# Designing a Two-Helix Interface on CTP Synthetase

A phenylalanine on one of the target's helices gives this site its character: a broad, greasy aromatic ring, with charged residues of both signs not far away. The target is CTP synthetase from Halobacteriales, the enzyme that makes the nucleotide CTP from UTP; the sequence here may be a single domain of it.

Target sequence: MTMAVVAGPDEDGLGDALEVGGATVNRAGGTAARPQLEEAGIVDADLFVLTDARLATSIPVAKDLNPDVRVVVYARDTVPEFARGQAGHIVDPRLLDAETVAEELL

Starting binder, a 74-residue minibinder: MKVKATIKPKNKVSKKQLKYLEEGKELAEKYVSGDVETEKELKEFNQHLYDFVKGYLKAYGLTADFETKAEFVN

Folding the sequences together gives this model.
Amino acid sequence: MTMAVVAGPDEDGLGDALEVGGATVNRAGGTAARPQLEEAGIVDADLFVLTDARLATSIPVAKDLNPDVRVVVYARDTVPEFARGQAGHIVDPRLLDAETVAEELL
Amino acid sequence: MKVKATIKPKNKVSKKQLKYLEEGKELAEKYVSGDVETEKELKEFNQHLYDFVKGYLKAYGLTADFETKAEFVN
Repeated sequence: MTMAVVAGPDEDGLGDALEVGGATVNRAGGTAARPQLEEAGIVDADLFVLTDARLATSIPVAKDLNPDVRVVVYARDTVPEFARGQAGHIVDPRLLDAETVAEELL
Repeated sequence: MKVKATIKPKNKVSKKQLKYLEEGKELAEKYVSGDVETEKELKEFNQHLYDFVKGYLKAYGLTADFETKAEFVN
């Protein structure tokens, strides 16, 4: 069973689509700093989904806590350069809908 | 309100470690500082700054012992 941690609002629906597809989705609140990531279960997560590019500073923290986590950015804003190398998937919600992306991730 | 970050290595570090420590500090200041308005948020920023810089170094295969400090600037 896939477990995903989602940081950011889910207005484009990837978190919901993952849940529909059978994943457990936990949400890291607020700034998605280390305490929120740990509370959401990042250490045991299969996926870390970022839906707000302004939270990209959480990506190195998540990878430090769980080096094997697959990082997915599903956001309309441009991802900062420092984070692009750590994100396994960067997807624009305007180009691929949440259901399609969820099927590819599960 | 703007935040100034300081990173202080606890021991001698290589030139490469210093480069990535400074880059990590600048990135944290750039991407988080605009939303920090209270002392509580400043303390949370400082904790995130430390965790972010540690992870940033690790992405390049580096570690370092360091401290961080964050303070408001006018």

The structures and the effects on binding described here are all computed, plausible guesses from a model rather than laboratory measurements.

The phenylalanine is the target's F82. In the starting design, L27 and Y31 on the binder's helix 1 and F52 on its helix 2 rest against it. Y31 also meets the target's P80, and F52 also meets T57 and P60. Nearby, V32 on helix 1 touches T57, while H48 on helix 2 lies against A33 and T57 and hydrogen-bonds to T57. Charge pairs frame the rest: binder D51 with target R34, and binder K54 and K58 with target D64. Binder A59 sits against target Q86. This design is the first reference.

## Y31->L/H48->M/K54->E

These swaps replace Y31, which covers the target's P80 and F82; H48, which packs and hydrogen-bonds at T57; and K54, which pairs with D64. The predicted effect is strongly unfavorable for binding, so the reference stays. The model offers no reliable placement for the new side chains. One likely factor is charge: E54 would bring a negative group towards the negative D64.

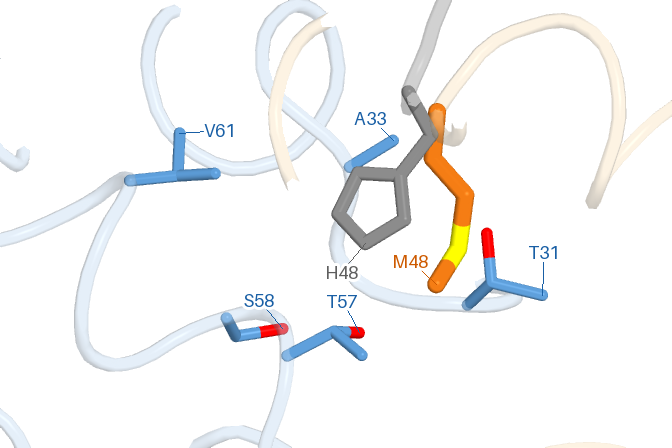
Close-up of H48->M in the binder, old side chain gray and new one orange, near target residues T31, A33, T57, S58 and V61 in blue. These views use one predicted model apiece and draw its polar contacts as dashes; only those that persist from model to model count as bonds in the text.

## D51->H/F52->K/K54->H

All three swaps fall on helix 2. D51 forms a salt bridge with target R34 and touches V61, F52 packs against T57, P60 and F82, and K54 pairs with D64. When they are applied, contact with the target should weaken severely, by prediction, and the reference is kept. The new contacts cannot be read with confidence. K52 probably suits the spot poorly, since it puts a charge where an aromatic ring met F82.

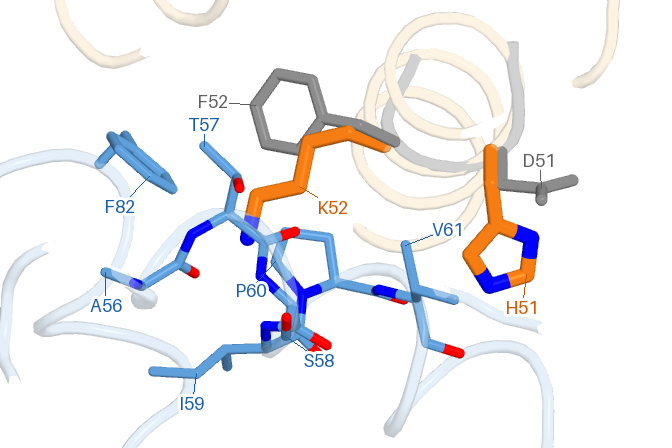
Close-up of F52->K and D51->H, laid onto the earlier design's pose, near target residues T57, P60, V61 and F82.

## L27->G/D51->Y/K58->R

L27 on helix 1 rests on the target's F82. On helix 2, D51 pairs with R34 and K58 pairs with D64. With these swaps, the binder appears in the model to bind far less tightly, and the reference does not change. Its docked arrangement is too uncertain to assign contacts. Y51 has no negative charge to offer R34, a plausible part of the loss, though the three swaps cannot be separated.

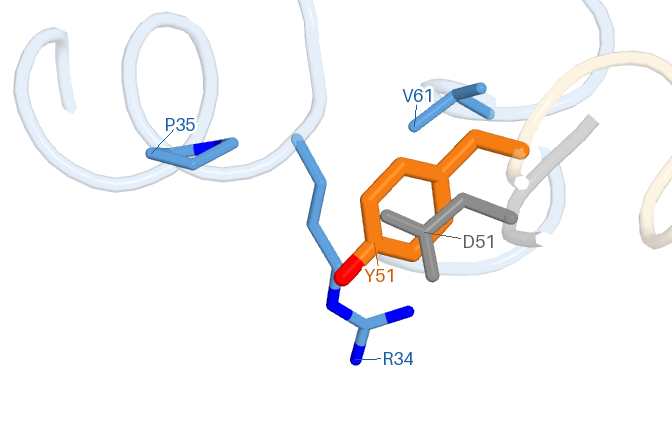
Close-up of D51->Y near target residues R34, P35 and V61.

## H48->I/K54->Y/A59->L

Here H48 gives up its place beside the target's A33 and T57, K54 its salt bridge with D64, and A59, further along helix 2, its small contact with Q86. Set against the reference, this design is predicted to be much worse and is dropped. No dependable pose emerges. I48 is nonpolar, so it cannot replace the histidine's hydrogen bond to T57, which may contribute.

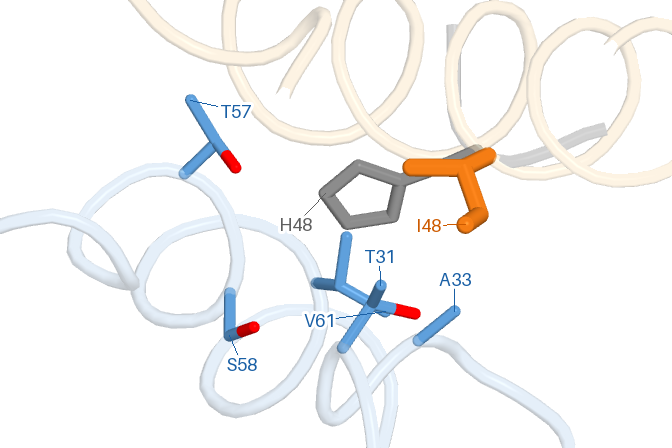
Close-up of H48->I, laid onto the earlier design's pose, near target residues T31, A33, T57, S58 and V61.

## F52->S/K54->R/A59->M

F52 covers target residues T57, P60 and F82, K54 pairs with D64, and A59 touches Q86. Introduce these swaps and what you get is a large predicted decline in binding; the reference remains. This time the contacts are legible. S52 keeps only a hydrogen bond to the backbone of T57. R54 still pairs with D64 but lies near the like-charged R34, and M59 spreads over I59, P60, K63 and Q86. Binder Y56 now reaches F82, but Y31 loses F82, V32 loses T57, and D51 loses its salt bridge with R34. The small, polar serine probably cannot replace the phenylalanine's nonpolar surface.

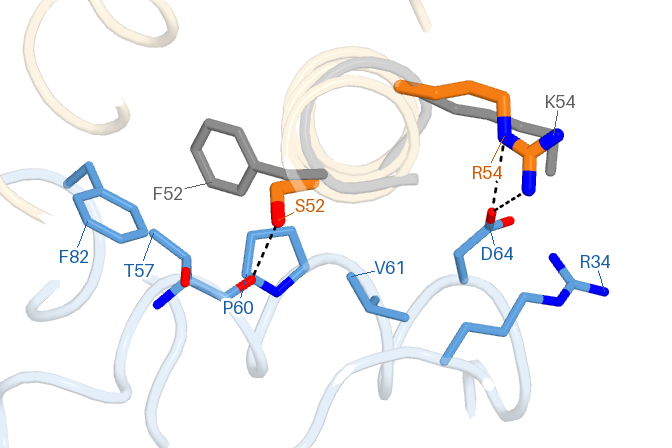
Close-up of F52->S and K54->R near target residues R34, T57, P60, V61, D64 and F82.

## H48->Q/F52->P/K58->H

These helix 2 swaps remove H48 from the target's A33 and T57, F52 from T57, P60 and F82, and K58 from its salt bridge with D64. The predicted effect is heavily unfavorable for binding, and the reference stands. The model does not commit to a binding arrangement. P52 lacks the aromatic ring that met F82, a likely handicap, but the other two swaps may matter as much.

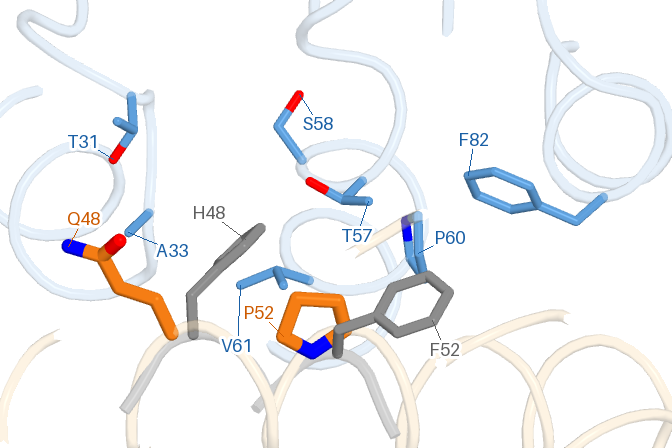
Close-up of F52->P and H48->Q near target residues A33, T57, P60, V61 and F82.

## Y31->W/D51->Y/A59->Q

Y31 packs against target P80 and F82, D51 pairs with R34, and A59 touches Q86. When these swaps are applied, contact should weaken greatly, according to the prediction, so the reference is unchanged. The new side chains have no trustworthy positions. W31 is still aromatic but bulkier than tyrosine, and may not fit the same space.

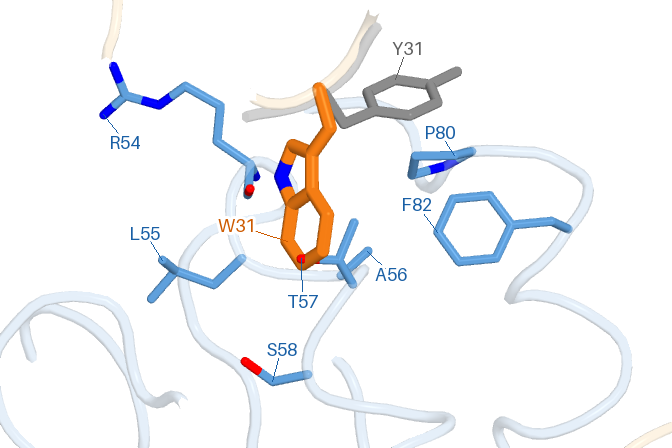
Close-up of Y31->W, laid onto the earlier design's pose, near target residues R54, L55, P80 and F82.

## V32->R

A single swap on helix 1 replaces V32, whose small nonpolar side chain packs against the target's T57. With V32->R, the binder appears in the model to bind more tightly, and this design becomes the new reference. Yet R32 shows no lasting contact with the target, so the contacts do not explain the gain.

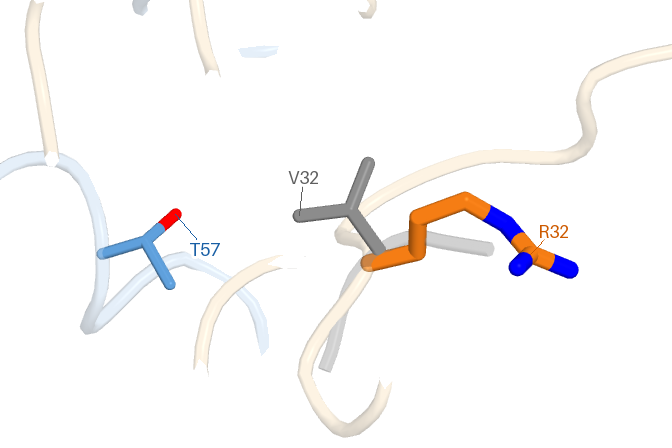
Close-up of V32->R near target residue T57.

## Y31->G/D51->E/F52->A

Starting from the reference with R32, this design alters Y31, at the target's P80 and F82; D51, at R34 and V61; and F52, at T57, P60 and F82. Against the reference it is predicted to be far worse, and it is set aside. The pose shifts. G31 just grazes R54, and A52 keeps only T57. E51 still pairs with R34 but comes close to the like-charged D64. R32 gains T31 and Y56 gains F82, while K58 loses its packing on D64. The likely cost is nonpolar surface, since glycine and alanine are much smaller than the rings they replace.

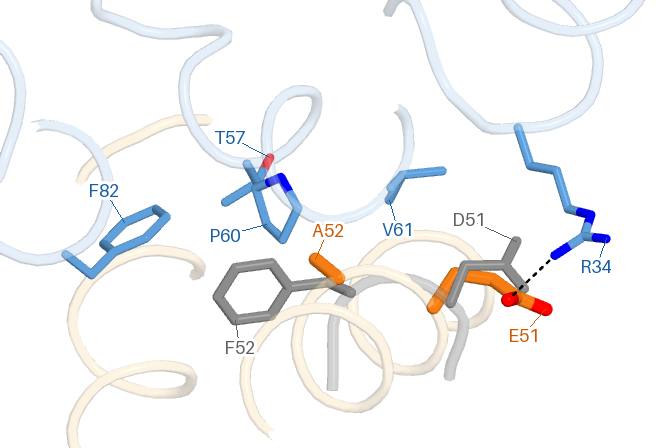
Close-up of F52->A and D51->E near target residues R34, T57, P60, V61 and F82.

## L27->I/G34->K/A59->S

L27 packs against the target's F82 and A59 against Q86, while G34, in a loop of the binder, has no steady contact. Introduce these swaps and what you get is a predicted improvement in binding; all three carry forward into the new reference. I27 still meets F82, S59 still meets Q86, and K34 touches nothing lasting. Elsewhere, R32 now packs on L55 and hydrogen-bonds to the backbone of T31 and L55, while K58 loses a hydrogen bond to the backbone of D64. R32's new polar contacts may account for the gain, but which swap brings it about is not isolated.

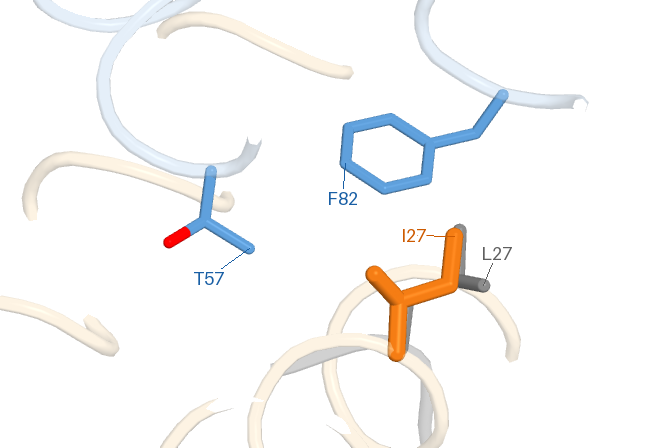
Close-up of L27->I near target residues T57 and F82.

## Y56->H

Y56 on helix 2 packs against the target's F82 in the current reference. The predicted effect of this single swap is about neutral for binding, and the reference keeps its tyrosine. H56 makes only marginal contact with P60 and F82. Histidine is a smaller, more polar ring, so the thinner contact is unsurprising; it suggests that this position contributes little by itself.

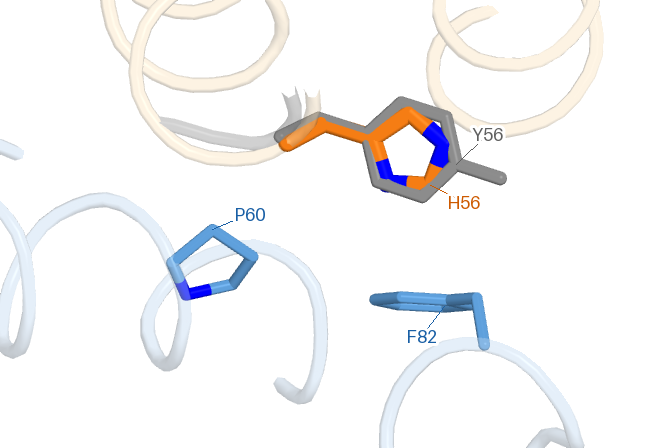
Close-up of Y56->H near target residues P60 and F82.

## R32->M/D51->E/K58->L

In the reference, R32 hydrogen-bonds to the target's T57 and S58 and to the backbone of T31 and L55. D51 pairs with R34, and K58 with D64. When these swaps are applied, contact with the target should weaken sharply, by prediction, and the reference holds. The binder adopts a different pose: M32 packs on P60 and F82, E51 on F82, and L58 on nothing steady. Neither methionine nor leucine carries a charge, so the polar contacts of R32 and K58 probably cannot be replaced.

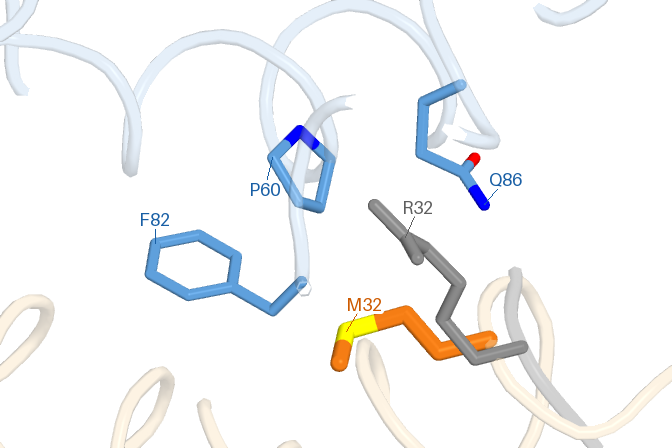
Close-up of R32->M, with the old binder laid onto the new pose, near target residues P60, F82 and Q86.

## R32->I/L49->F/G55->A

R32 brings its hydrogen bonds to the target's T31, L55, T57 and S58. On helix 2, L49 has no steady contact, and G55 only brushes P60 and D64. With these swaps, the binder appears in the model to bind much less tightly, so the reference is retained. I32 packs on T57 alone, F49 stays out of contact, and A55 gains packing on P60, V61 and D64, while D51 loses V61. Nonpolar isoleucine cannot make the arginine's hydrogen bonds, which is the likeliest reason visible in the contacts.

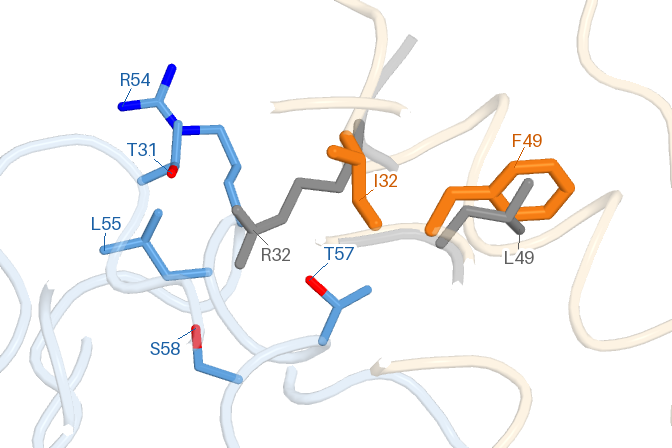
Close-up of R32->I and L49->F near target residues T31, R54, L55, T57 and S58.

## D51->H/G55->I/Y56->P

D51 holds the target's R34 and touches V61, G55 lies lightly near P60 and D64, and Y56 packs on F82. Set against the reference, this design is predicted to be far worse and is not adopted. Its contacts cannot be resolved. H51 lacks the aspartate's full negative charge, so a weaker hold on R34 is plausible, with the other swaps also in play.

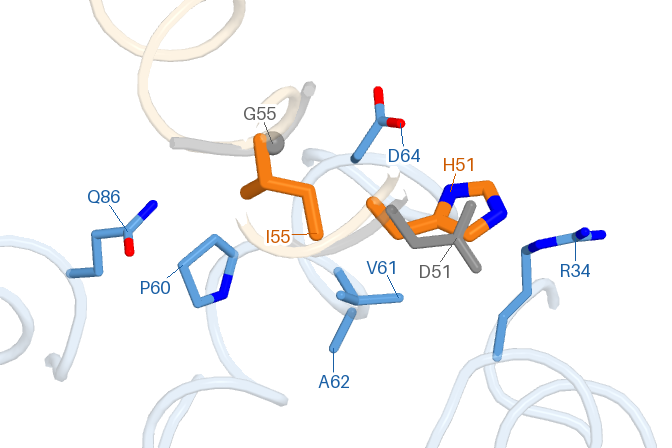
Close-up of G55->I and D51->H, laid onto the earlier design's pose, near target residues R34, P60, V61 and D64.

## R32->E/H48->S/S59->L

R32 supplies hydrogen bonds around the target's T57, H48 packs on A33 and T57 and hydrogen-bonds to T57, and S59 touches Q86. Introduce these swaps and what you get is a steep predicted decline in binding; the reference stays. E32 keeps packing and a hydrogen bond at T57 but loses the rest, and S48 reaches nothing steady. L59 packs on P60, K63 and Q86, and K58 regains the backbone of D64, while Y56 loses F82. Serine is probably too small to fill the histidine's place.

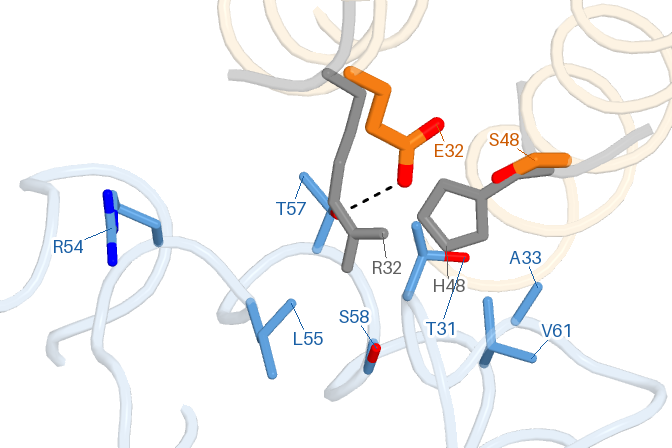
Close-up of R32->E and H48->S near target residues T31, A33, L55, T57 and S58.

## R32->Y/F52->Y/S59->K

This design replaces R32 and its hydrogen bonds, F52 with its packing on the target's T57, P60 and F82, and S59 beside Q86. The predicted effect is severely unfavorable for binding, leaving the reference in place. The model gives no clear view of the new interface. Y52 keeps an aromatic ring but adds a polar hydroxyl, which may sit badly against P60 and F82.

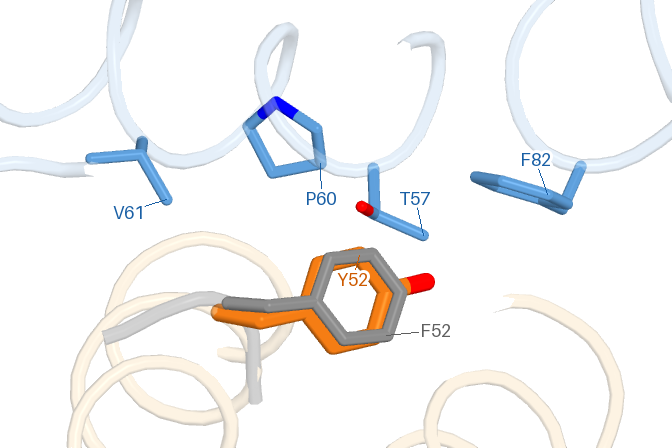
Close-up of F52->Y near target residues T57, P60, V61 and F82.

## R32->K/H48->R/F52->W

The positions are R32, hydrogen-bonded around the target's T57; H48, against A33 and T57; and F52, on T57, P60 and F82. When these swaps are applied, contact should weaken markedly, by prediction, and the reference is not replaced. Again the pose is too uncertain to interpret. K32 preserves the positive charge, while W52 is bulkier than phenylalanine and may crowd its neighbors.

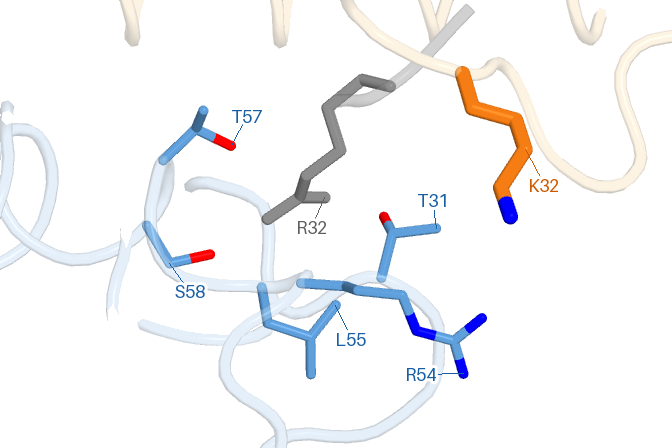
Close-up of R32->K, laid onto the earlier design's pose, near target residues T31, R54, L55, T57 and S58.

## The best design

The best design combines V32->R with L27->I/G34->K/A59->S, and is predicted to bind far better than the starting design.

Final binder sequence: MKVKATIKPKNKVSKKQLKYLEEGKEIAEKYRSKDVETEKELKEFNQHLYDFVKGYLKSYGLTADFETKAEFVN

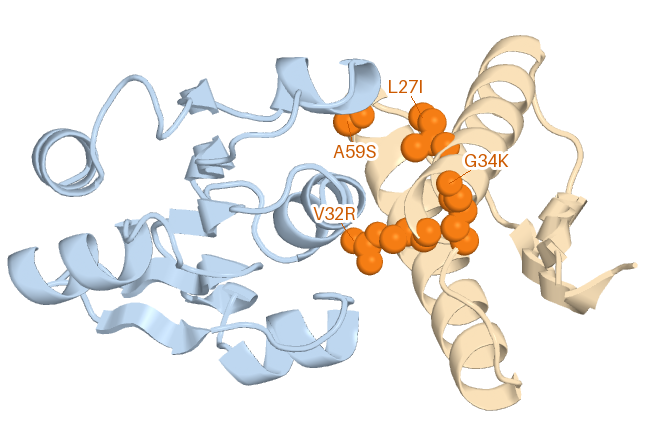
The whole final complex, with the target pale blue, the binder pale orange, and the side chains that differ from the start shown as orange spheres.

## What this target wants from a binder

The predictions favor a nonpolar and aromatic center around the target's F82. Binder F52 is the clearest case: lysine, serine, proline, alanine, tyrosine and tryptophan all appear in much weaker designs, though always alongside other swaps. Y31 likewise looks best kept, with the same doubt. At position 27 a branched or unbranched nonpolar side chain keeps the contact, while glycine appears in a failed group. Y56 has more freedom, since histidine alone changes little.

Around that center, the predictions favor matched charges: a negative D51 for R34, and positive K54 and K58 for D64. Charge alone is not enough to rescue a design, as groups containing D51->E, K54->R or K58->R still fare far worse. H48 is best left as histidine beside A33 and T57, again on evidence from grouped swaps.

Position 32 favors arginine. It improves on valine by itself, and its hydrogen bonds appear later; methionine, isoleucine, glutamate, tyrosine and lysine all occur in much poorer groups. At position 59, small alanine or serine is the safer choice beside Q86, as larger side chains appear only in designs that lose ground. Above all, avoid trading away the ring at F52 or the charges facing R34 and D64, and test swaps singly where the cause matters.